# Designing an antibody Fv against a DUF4252 domain-containing protein from Bacteroides

Target sequence: MKKLYILLLFVLCTPLLKAQNFTKLIDKYKGKPDVTVLNLDKKMLSSMGKDVQQYGIEEIQILSLDECDKSLIQAFNKDIEAIKPDGEYETLVKSVEEDEFAHILIKAKDHVISEMVILSGEEDEGALVWLKGSLDSNNLGFVNYYLNK

Starting heavy chain (HC) and light chain (LC), each numbered sequentially: VH: DVQLQESGPSLVKPSQTLSLTCSVTGDSEPAPTLSWIRKFPGNRLEYMGYVLKSGYTNYNPSLKSRISITRDTSKNQYYLDLNSVTTEDTATYYCANLLFDYWGQGTLVTVSA VL: DIVLTQSPATLSVTPGNSVSLSCRASQSNGLPAHWYQQKSHESPRLLIKATSTRVSGIPSRFSGSGSGTDFTLSINSVETEDFGMYFCQQHSLSTSTFGGGTKLEIK

Predicted structure:
């Protein structure tokens, strides 16, 4: 009886922690053949030039499938197309064409953007870009590339 | 299908606040991010700004001292307030999505004594 | 700040003739241009995105080209339904800039 109540309490608590988990998406595809992964943390970014630091970026994670087999690209593109905003993320832009997909999600609070996630897919391309920090929307040039595709 | 409709007064006196509402209807999951744009007499278009569900705002710097854009997610409505208007604020006011690929019908606001 | 200058301001054309509308950016910022049509009493309508990509449902007589600071909208064999205002635009996450417009009118 007491063990059953304890188990039920743990089961009831777990559904309330459901949130977007882009780490899980990256983990699913990193280590697959020809997947490119780039991780730049705060230490690495501090060594690069003032232009990167002035945008308030503290971490960059990039996943690129551009050199992968089409079947792997298609699987990734299906996964990113199924992502719905959940938790603290909201959609800034979502564009769905026949052969092109772009979805930009942000986490913002009290006039500060703390994260930006760019999901992009085409027939022969797939990418995830994850930015963290105190981001300034005025100076994110590569975001503008995806906004205009 | 998503539909946008602007509403508010058609006449505002100088020095008053211009207040407009954009109402969103139709299937809009997730709720869209909308911008405000205005078209002056003489056909010049001017971007005004947008607001996110989180409260993050982006404003045209030329309007930053006078503009406030807010939203009520429960009503699926977006609000534009422009303070201290002059006759130069006479324009047709639009809401549109952030990519500008669908627009409301627009509402003409005249600022006149 | 980038300024988009459209020329000519007004273009009078007989239906069946072809025209080109110009949009020049004051400096290059690496952004493409988008093109909108606005007829009387209507809202703007996106015609061309990303400089040269025609939006679904737009007639093939419309085309766009350009790069850097110079962008062009071409209309082959203008039809009577094409008369109205045409605007170029560039946008980013932080701002949007529209050209001054070109009025296409019947000669």
């Amino acid at each position: 009886m007491k063990k059953l109540y304890i188990l039920l309490l743990f089961v009831l608590c777990t559904p309330l922690l459901k949130a977007q988990n882009f780490t899980k998406l990256i983990d699913k595809y990193k280590g697959k053949p020809d997947v490119t992964v780039l991780n730049l943390d705060k230490k690495m970014l501090s060594s690069m030039g003032k232009d990167v630091q002035q945008y308030g970026i503290e971490e960059i994670q990039i996943l690129s499938l551009d050199e992968c087999d089409k079947s792997l690209i298609q699987a990734f593109n299906k996964d990113i197309e199924a992502i719905k905003p959940d938790g603290e993320y909201e959609t800034l832009v979502k564009s769905v064409e026949e052969d092109e997909f772009a979805h930009i999600l942000i986490k913002a609070k009290d006039h500060v953007i703390s994260e930006m996630v760019i999901l992009s897919g085409e027939e022969d391309e797939g990418a995830l870009v994850w930015l963290k920090g105190s981001l300034d929307s005025n100076n994110l040039g590569f975001v503008n590339y995806y906004l205009n595709k | 299908d998503v539909q946008l409709q602007e509403s508010g007064p058609s006449l505002v006196k100088p020095s008053q606040t211009l207040s407009l509402t954009c109402s969103v209807t139709g299937d809009s999951e997730p709720a869209p991010t909308l911008s405000w744009i205005r078209k002056f007499p003489g056909n010049r278009l001017e971007y005004m700004g947008y607001v996110l569900k989180s409260g993050y705002t982006n404003y045209n710097p030329s309007l930053k001292s006078r503009i406030s854009i807010t939203r009520d997610t429960s009503k699926n409505q977006y609000y534009l307030d422009l303070n201290s208007v002059t006759t130069e604020d006479t324009a047709t006011y639009y809401c549109a999505n952030l990519l500008f690929d669908y627009w409301g019908q627009g509402t003409l606001v005249t600022v006149s004594a | 700040d980038i300024v988009l200058t459209q020329s000519p301001a007004t273009l009078s054309v007989t239906p069946g003739n072809s025209v080109s509308l110009s949009c020049r950016a004051s400096q290059s910022n690496g952004l493409p241009a988008h093109w909108y049509q606005q007829k009387s009493h209507e809202s703007p309508r996106l015609l061309i995105k990303a400089t040269s990509t025609r939006v679904s449902g737009i007639p093939s007589r419309f085309s766009g080209s350009g790069s850097g600071t110079d962008f062009t909208l071409s209309i082959n064999s203008v039809e009577t339904e094409d008369f109205g205002m045409y605007f170029c635009q560039q946008h980013s996450l932080s701002t949007s800039t529209f050209g001054g417009g070109t009025k296409l009118e019947i000669k």

Every structure and every effect on binding here is a model's prediction, and none has been measured.

## HC loop 3 and the LC loops

Problem: What happens if the starting design receives L to Q at HC position 99 and S to Q at LC position 92?

Solution: Computed binding goes up, and this design becomes the parent sequence. HC Q99 lies against the target's V93, as the leucine did. LC S92 only grazed the target's helix at N144 and L147, whereas the longer glutamine rests against N144. Its reach and polar amide may suit that surface, but the two mutations share the credit.

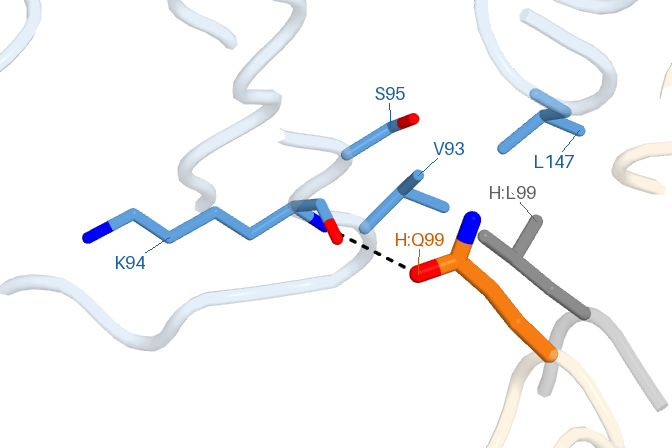
L to Q at HC position 99 beside target V93, K94, S95 and L147, with the old side chain gray, the new one orange and target residues blue. Only one of the repeated predictions is pictured each time, with dashes for its possible hydrogen bonds; the text counts only contacts that most of the models share.

Problem: How does H to N at LC position 91 affect the design?

Solution: Computed binding stays about level, so the parent sequence is retained. The histidine touches target N148 and hydrogen-bonds to it through its own backbone. Asparagine keeps that bond and contacts target L147, bonding to its backbone. Losses elsewhere, including HC Y50 against target L92, may offset the gain.

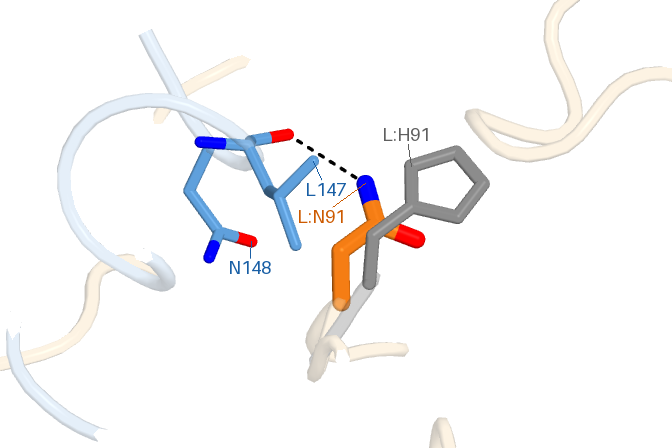
H to N at LC position 91, with target L147 and N148.

Problem: And P to L at LC position 32, in the first LC loop?

Solution: The design is less likely to bind, by the model, and is set aside. Leucine sits against target N148 just as proline did, finding no new partner. Farther off, HC Y50 leaves target L92 and HC Y56 leaves target A108, while other contacts form. The local contacts do not explain the drop.

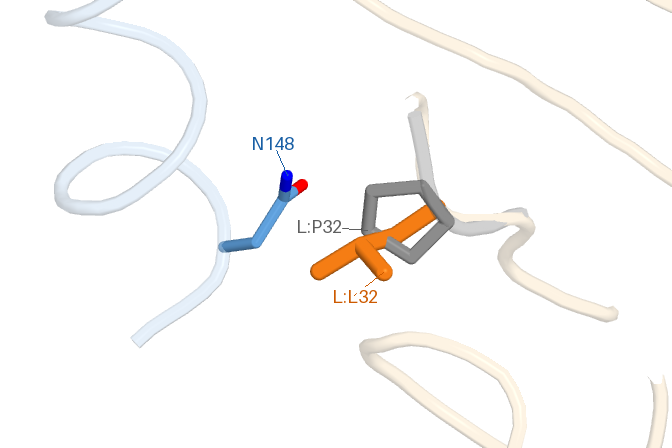
P to L at LC position 32 near target N148, with the old binder laid onto the new pose.

## HC loop 2 and the first loop of each chain

Problem: HC L52 touches the target's strands at E90 and I106. What does L to T at HC position 52 do?

Solution: It raises computed binding and joins the parent sequence. Threonine hydrogen-bonds to target E90, offering the carboxylate a partner that leucine cannot, which is a plausible source of the gain. Nearby, HC T33 gains a bond to the backbone of target L92, although HC G55 loses its bond to target H111.

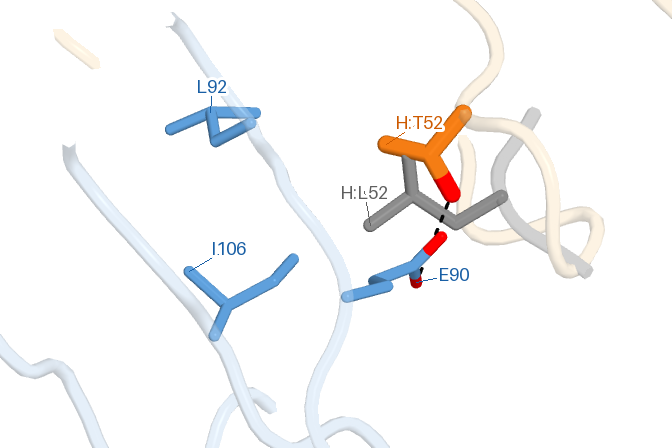
L to T at HC position 52, with target E90, L92 and I106.

Problem: What if P to L at LC position 32 returns, now with A to V at HC position 31?

Solution: The model finds this design more likely to bind, and both mutations carry forward. LC L32 trades the proline's contact with target N148 for the ring of target Y145, a natural partner for a hydrophobic side chain. HC position 31 has no steady contact either way, but neighboring HC P32 now meets target T91, and HC Y56 bonds to target D136. Since the leucine alone lowered computed binding earlier, the gain may depend on HC V31, HC T52 or both.

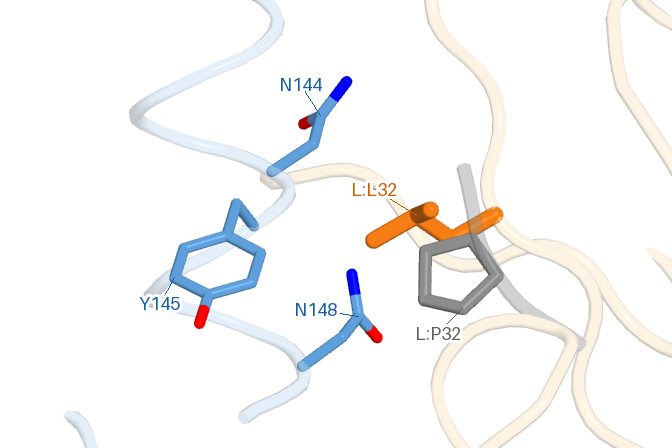
P to L at LC position 32, with target N144, Y145 and N148.

## Around the target's L92 strand and its helix

Problem: How does the design respond to L to V at HC position 98 with Q to S at LC position 92?

Solution: Computed binding goes down, and neither mutation is kept. HC L98 nestles against target L92 and V93, which valine only brushes. LC Q92, by now hydrogen-bonded to target N139, gives way to a serine that scarcely reaches the surface. Both replacements seem too short, though their effects cannot be separated.

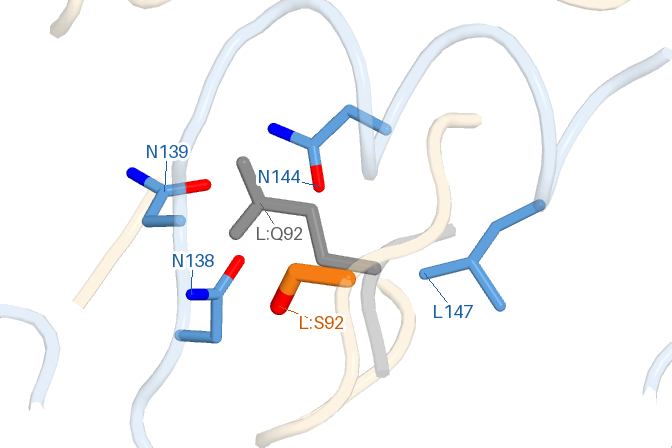
Q to S at LC position 92, with target N138, N139, N144 and L147.

Problem: What about L to F at HC position 98?

Solution: The model sees little difference, and leucine stays. Phenylalanine holds target L92 and V93 and extends to L147, while HC Y50 loses target L92 and LC H91 loses target L147. This hydrophobic patch apparently accepts a ring, which may simply take over contacts from its neighbors.

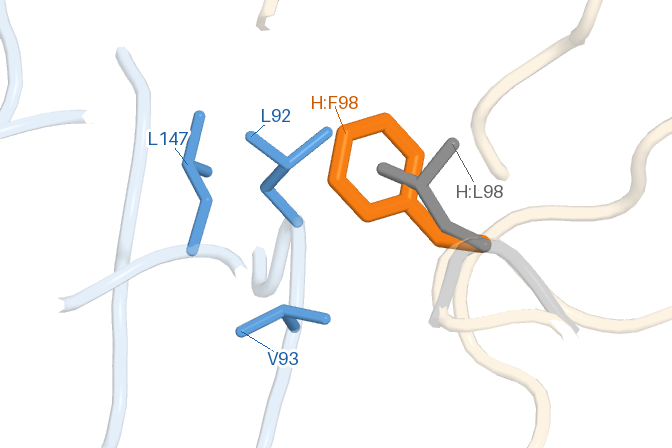
L to F at HC position 98, with target L92, V93 and L147.

Problem: What follows from T to V at HC position 33 and Y to F at HC position 50, each removing a hydroxyl?

Solution: Computed binding falls, so the parent sequence stands. HC V33 still touches target L92 but cannot make threonine's hydrogen bond to its backbone. HC F50 loses the tyrosine's contact with that same leucine. The missing bond is a reasonable suspect, although either mutation could be responsible.

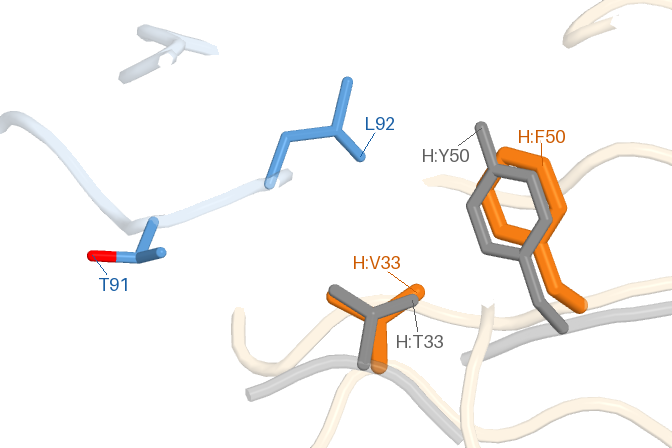
T to V at HC position 33 and Y to F at HC position 50, with target T91 and L92.

Problem: LC L93 rests against target M116. How does L to Q at LC position 93 fare?

Solution: By the model, binding becomes less likely, and the mutation is dropped. Glutamine leaves the methionine and only skims target N138 and G141. The binder shifts, forming new hydrogen bonds but losing those from HC Y56 to target D136 and LC H34 to target N148. A hydrophobic side chain here probably helps hold the pose.

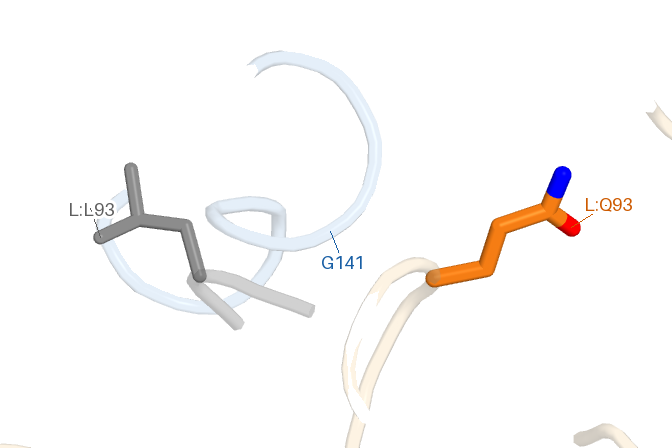
L to Q at LC position 93 near target G141, with the old binder laid onto the new pose.

## The target's acidic side chains

Problem: What comes of T to K at HC position 52 together with K to R at LC position 49, in the framework?

Solution: Computed binding drops sharply, and the design is discarded. The parent sequence has HC T52 bonded to target E90 and LC K49 in a salt bridge with target E97. The model cannot place the new design reliably, so its contacts are unknown. Lysine may be too long for the threonine's site despite its complementary charge, but the arginine could also contribute.

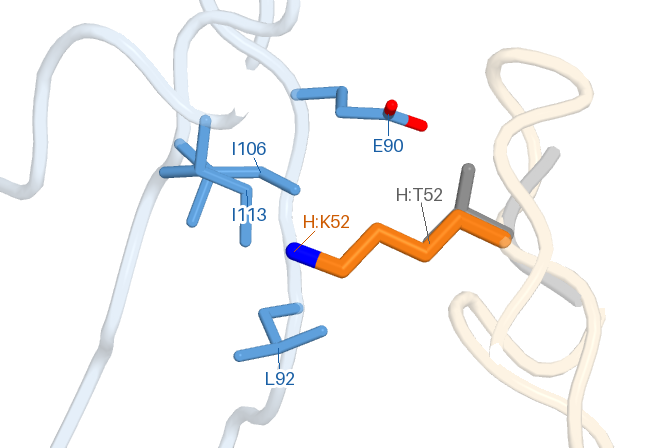
T to K at HC position 52, laid onto the parent sequence's pose, with target E90, L92, I106 and I113.

Problem: Within the same HC loop, what do T to Y at position 52 and Y to D at position 56 do?

Solution: The design is far less likely to bind, by the model, and is not kept. Again no dependable pose emerges. HC Y56 had covered target A108, H111 and I113 and bonded to D136. Aspartate removes that ring and could repel D136, while tyrosine at HC position 52 might crowd target E90.

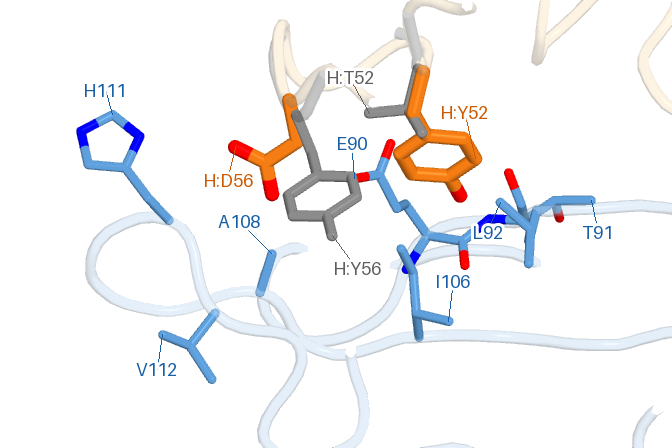
T to Y at HC position 52 and Y to D at HC position 56, laid onto the parent sequence's pose, with target E90, T91, L92, I106, A108, H111 and V112.

## The surface around target L147

Problem: What does H to N at LC position 91 do in the current parent sequence?

Solution: This time computed binding rises, and the mutation is adopted. Asparagine keeps the histidine's backbone bond to target N148 and adds a side-chain bond to it. It gives up target L147, which HC L98 now touches. The amide pairing, absent in the earlier attempt, may explain the gain, so a mutation's value can depend on the sequence around it.

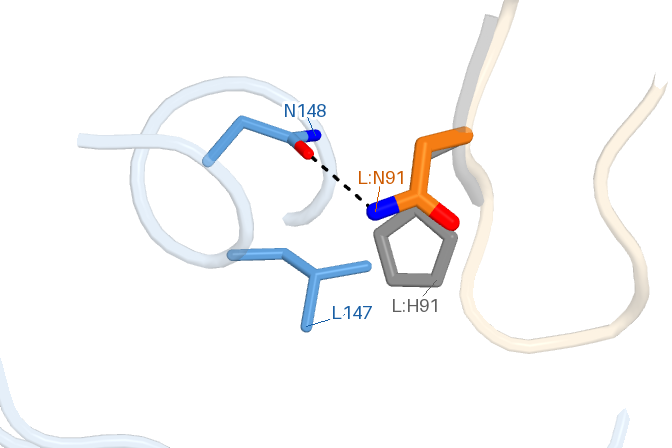
H to N at LC position 91 in the updated parent sequence, with target L147 and N148.

Problem: What is the effect of L to P at HC position 98?

Solution: Computed binding falls steeply, so leucine remains. Of target L92, V93 and L147, proline retains only V93, and neighboring HC Q99 loses its bond to the backbone of target L147. Proline probably both underfills the patch and constrains the loop.

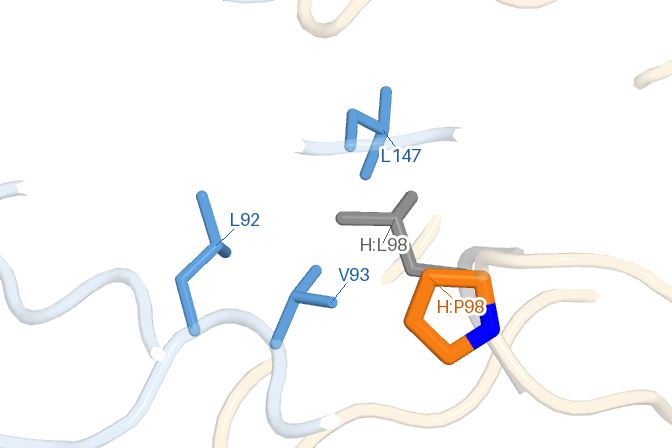
L to P at HC position 98, with target L92, V93 and L147.

## The HC face along the target's strands

Problem: How do P to K at HC position 32 and Y to K at HC position 50 change things?

Solution: The model rates binding much less likely, and the parent sequence is unchanged. HC P32 had lain against target T91 and L92, with HC Y50 just grazing L92. The new design has no trustworthy pose to inspect. Burying charges beside a leucine would be costly, though neither lysine is tested alone.

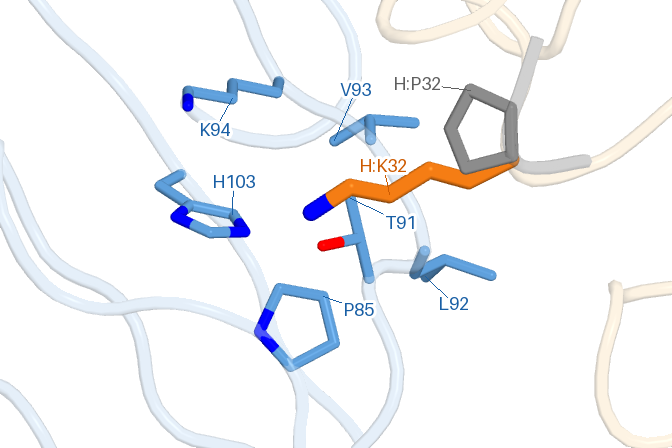
P to K at HC position 32, laid onto the parent sequence's pose, with target P85, T91, L92, V93, K94 and H103.

Problem: Suppose Y to L at HC position 50 accompanies L to P at HC position 98. What then?

Solution: Computed binding again goes far down, and both are left behind. HC L50 makes only glancing contact with target L92, like the tyrosine. HC P98 again loses target L92 and L147, and the HC Q99 bond to L147 disappears. Proline alone caused a large drop, so this says little about the leucine.

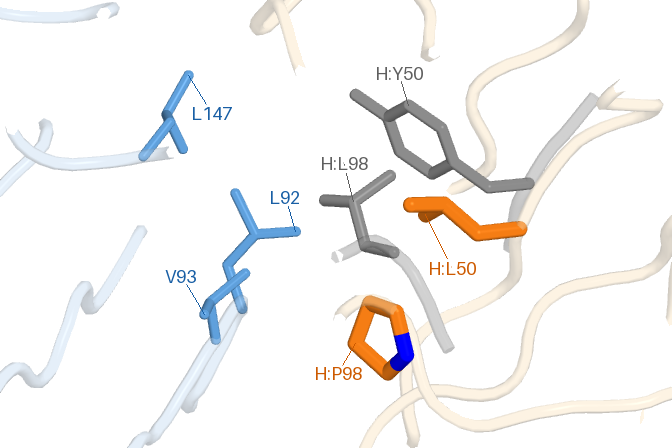
Y to L at HC position 50 and L to P at HC position 98, with target L92, V93 and L147.

Problem: What does Y to S at HC position 56 do?

Solution: It makes the design much less likely to bind, by the model, and is not adopted. Tyrosine spans target A108, H111 and I113 and bonds to D136, whereas serine hardly reaches E90, A108 and H111. The pose shifts, breaking the bonds from HC K53 to target E90 and LC N91 to target N148. A hydroxyl evidently cannot substitute for the ring that carries it.

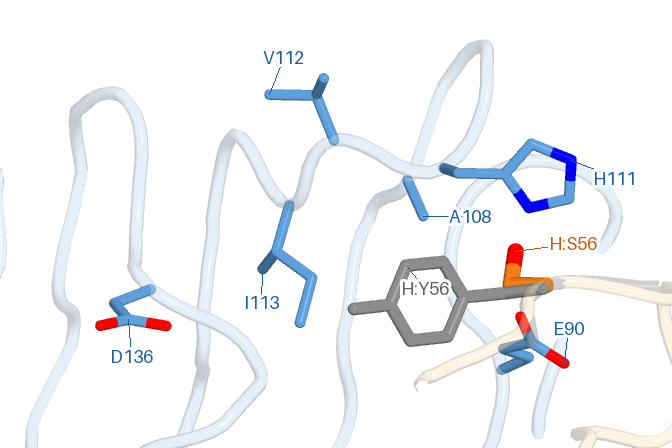
Y to S at HC position 56, with target E90, A108, H111, V112, I113 and D136.

## What the target wants

The best design carries A to V at HC position 31, L to T at HC position 52, L to Q at HC position 99, P to L at LC position 32, H to N at LC position 91 and S to Q at LC position 92. Its computed binding is far above the starting design's, with a confidently modelled interface.

Final sequences: VH: DVQLQESGPSLVKPSQTLSLTCSVTGDSEPVPTLSWIRKFPGNRLEYMGYVTKSGYTNYNPSLKSRISITRDTSKNQYYLDLNSVTTEDTATYYCANLQFDYWGQGTLVTVSA VL: DIVLTQSPATLSVTPGNSVSLSCRASQSNGLLAHWYQQKSHESPRLLIKATSTRVSGIPSRFSGSGSGTDFTLSINSVETEDFGMYFCQQNQLSTSTFGGGTKLEIK

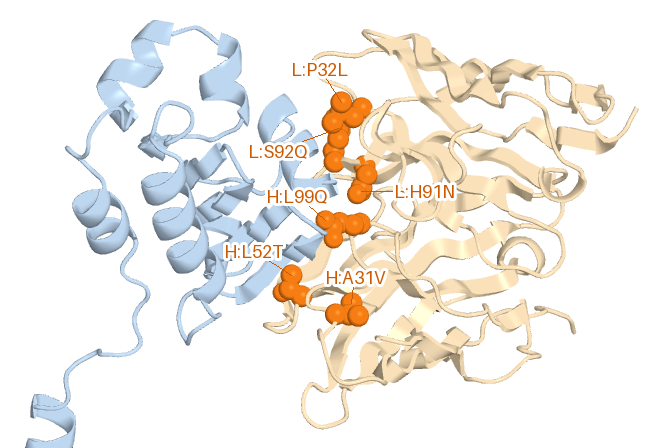
The final complex, with the target pale blue, the binder pale orange and side chains that differ from the start as orange spheres.

The predictions favor hydrophobic side chains with enough reach: leucine or phenylalanine at HC position 98 for target L92, V93 and L147, leucine at LC position 93 for target I113 and M116, and tyrosine at HC position 56 across target A108, H111, I113 and D136. LC L32 against target Y145 is favored only in context.

Around these, the model prefers compact hydrogen-bonding groups: HC T52 for target E90, LC N91 for target N148 and, less certainly, HC T33 for the backbone of target L92. The best design also keeps HC S54 bonded to target E90, LC K49 paired with target E97, and glutamines at HC position 99 and LC position 92 reaching the helix and its flanking loops.

The predictions argue against proline at HC position 98, serine at HC position 56 and glutamine at LC position 93. On the weaker evidence of paired mutations, they also discourage bulk at HC position 52, valine at HC position 98 and new charges at HC positions 32, 50 and 56.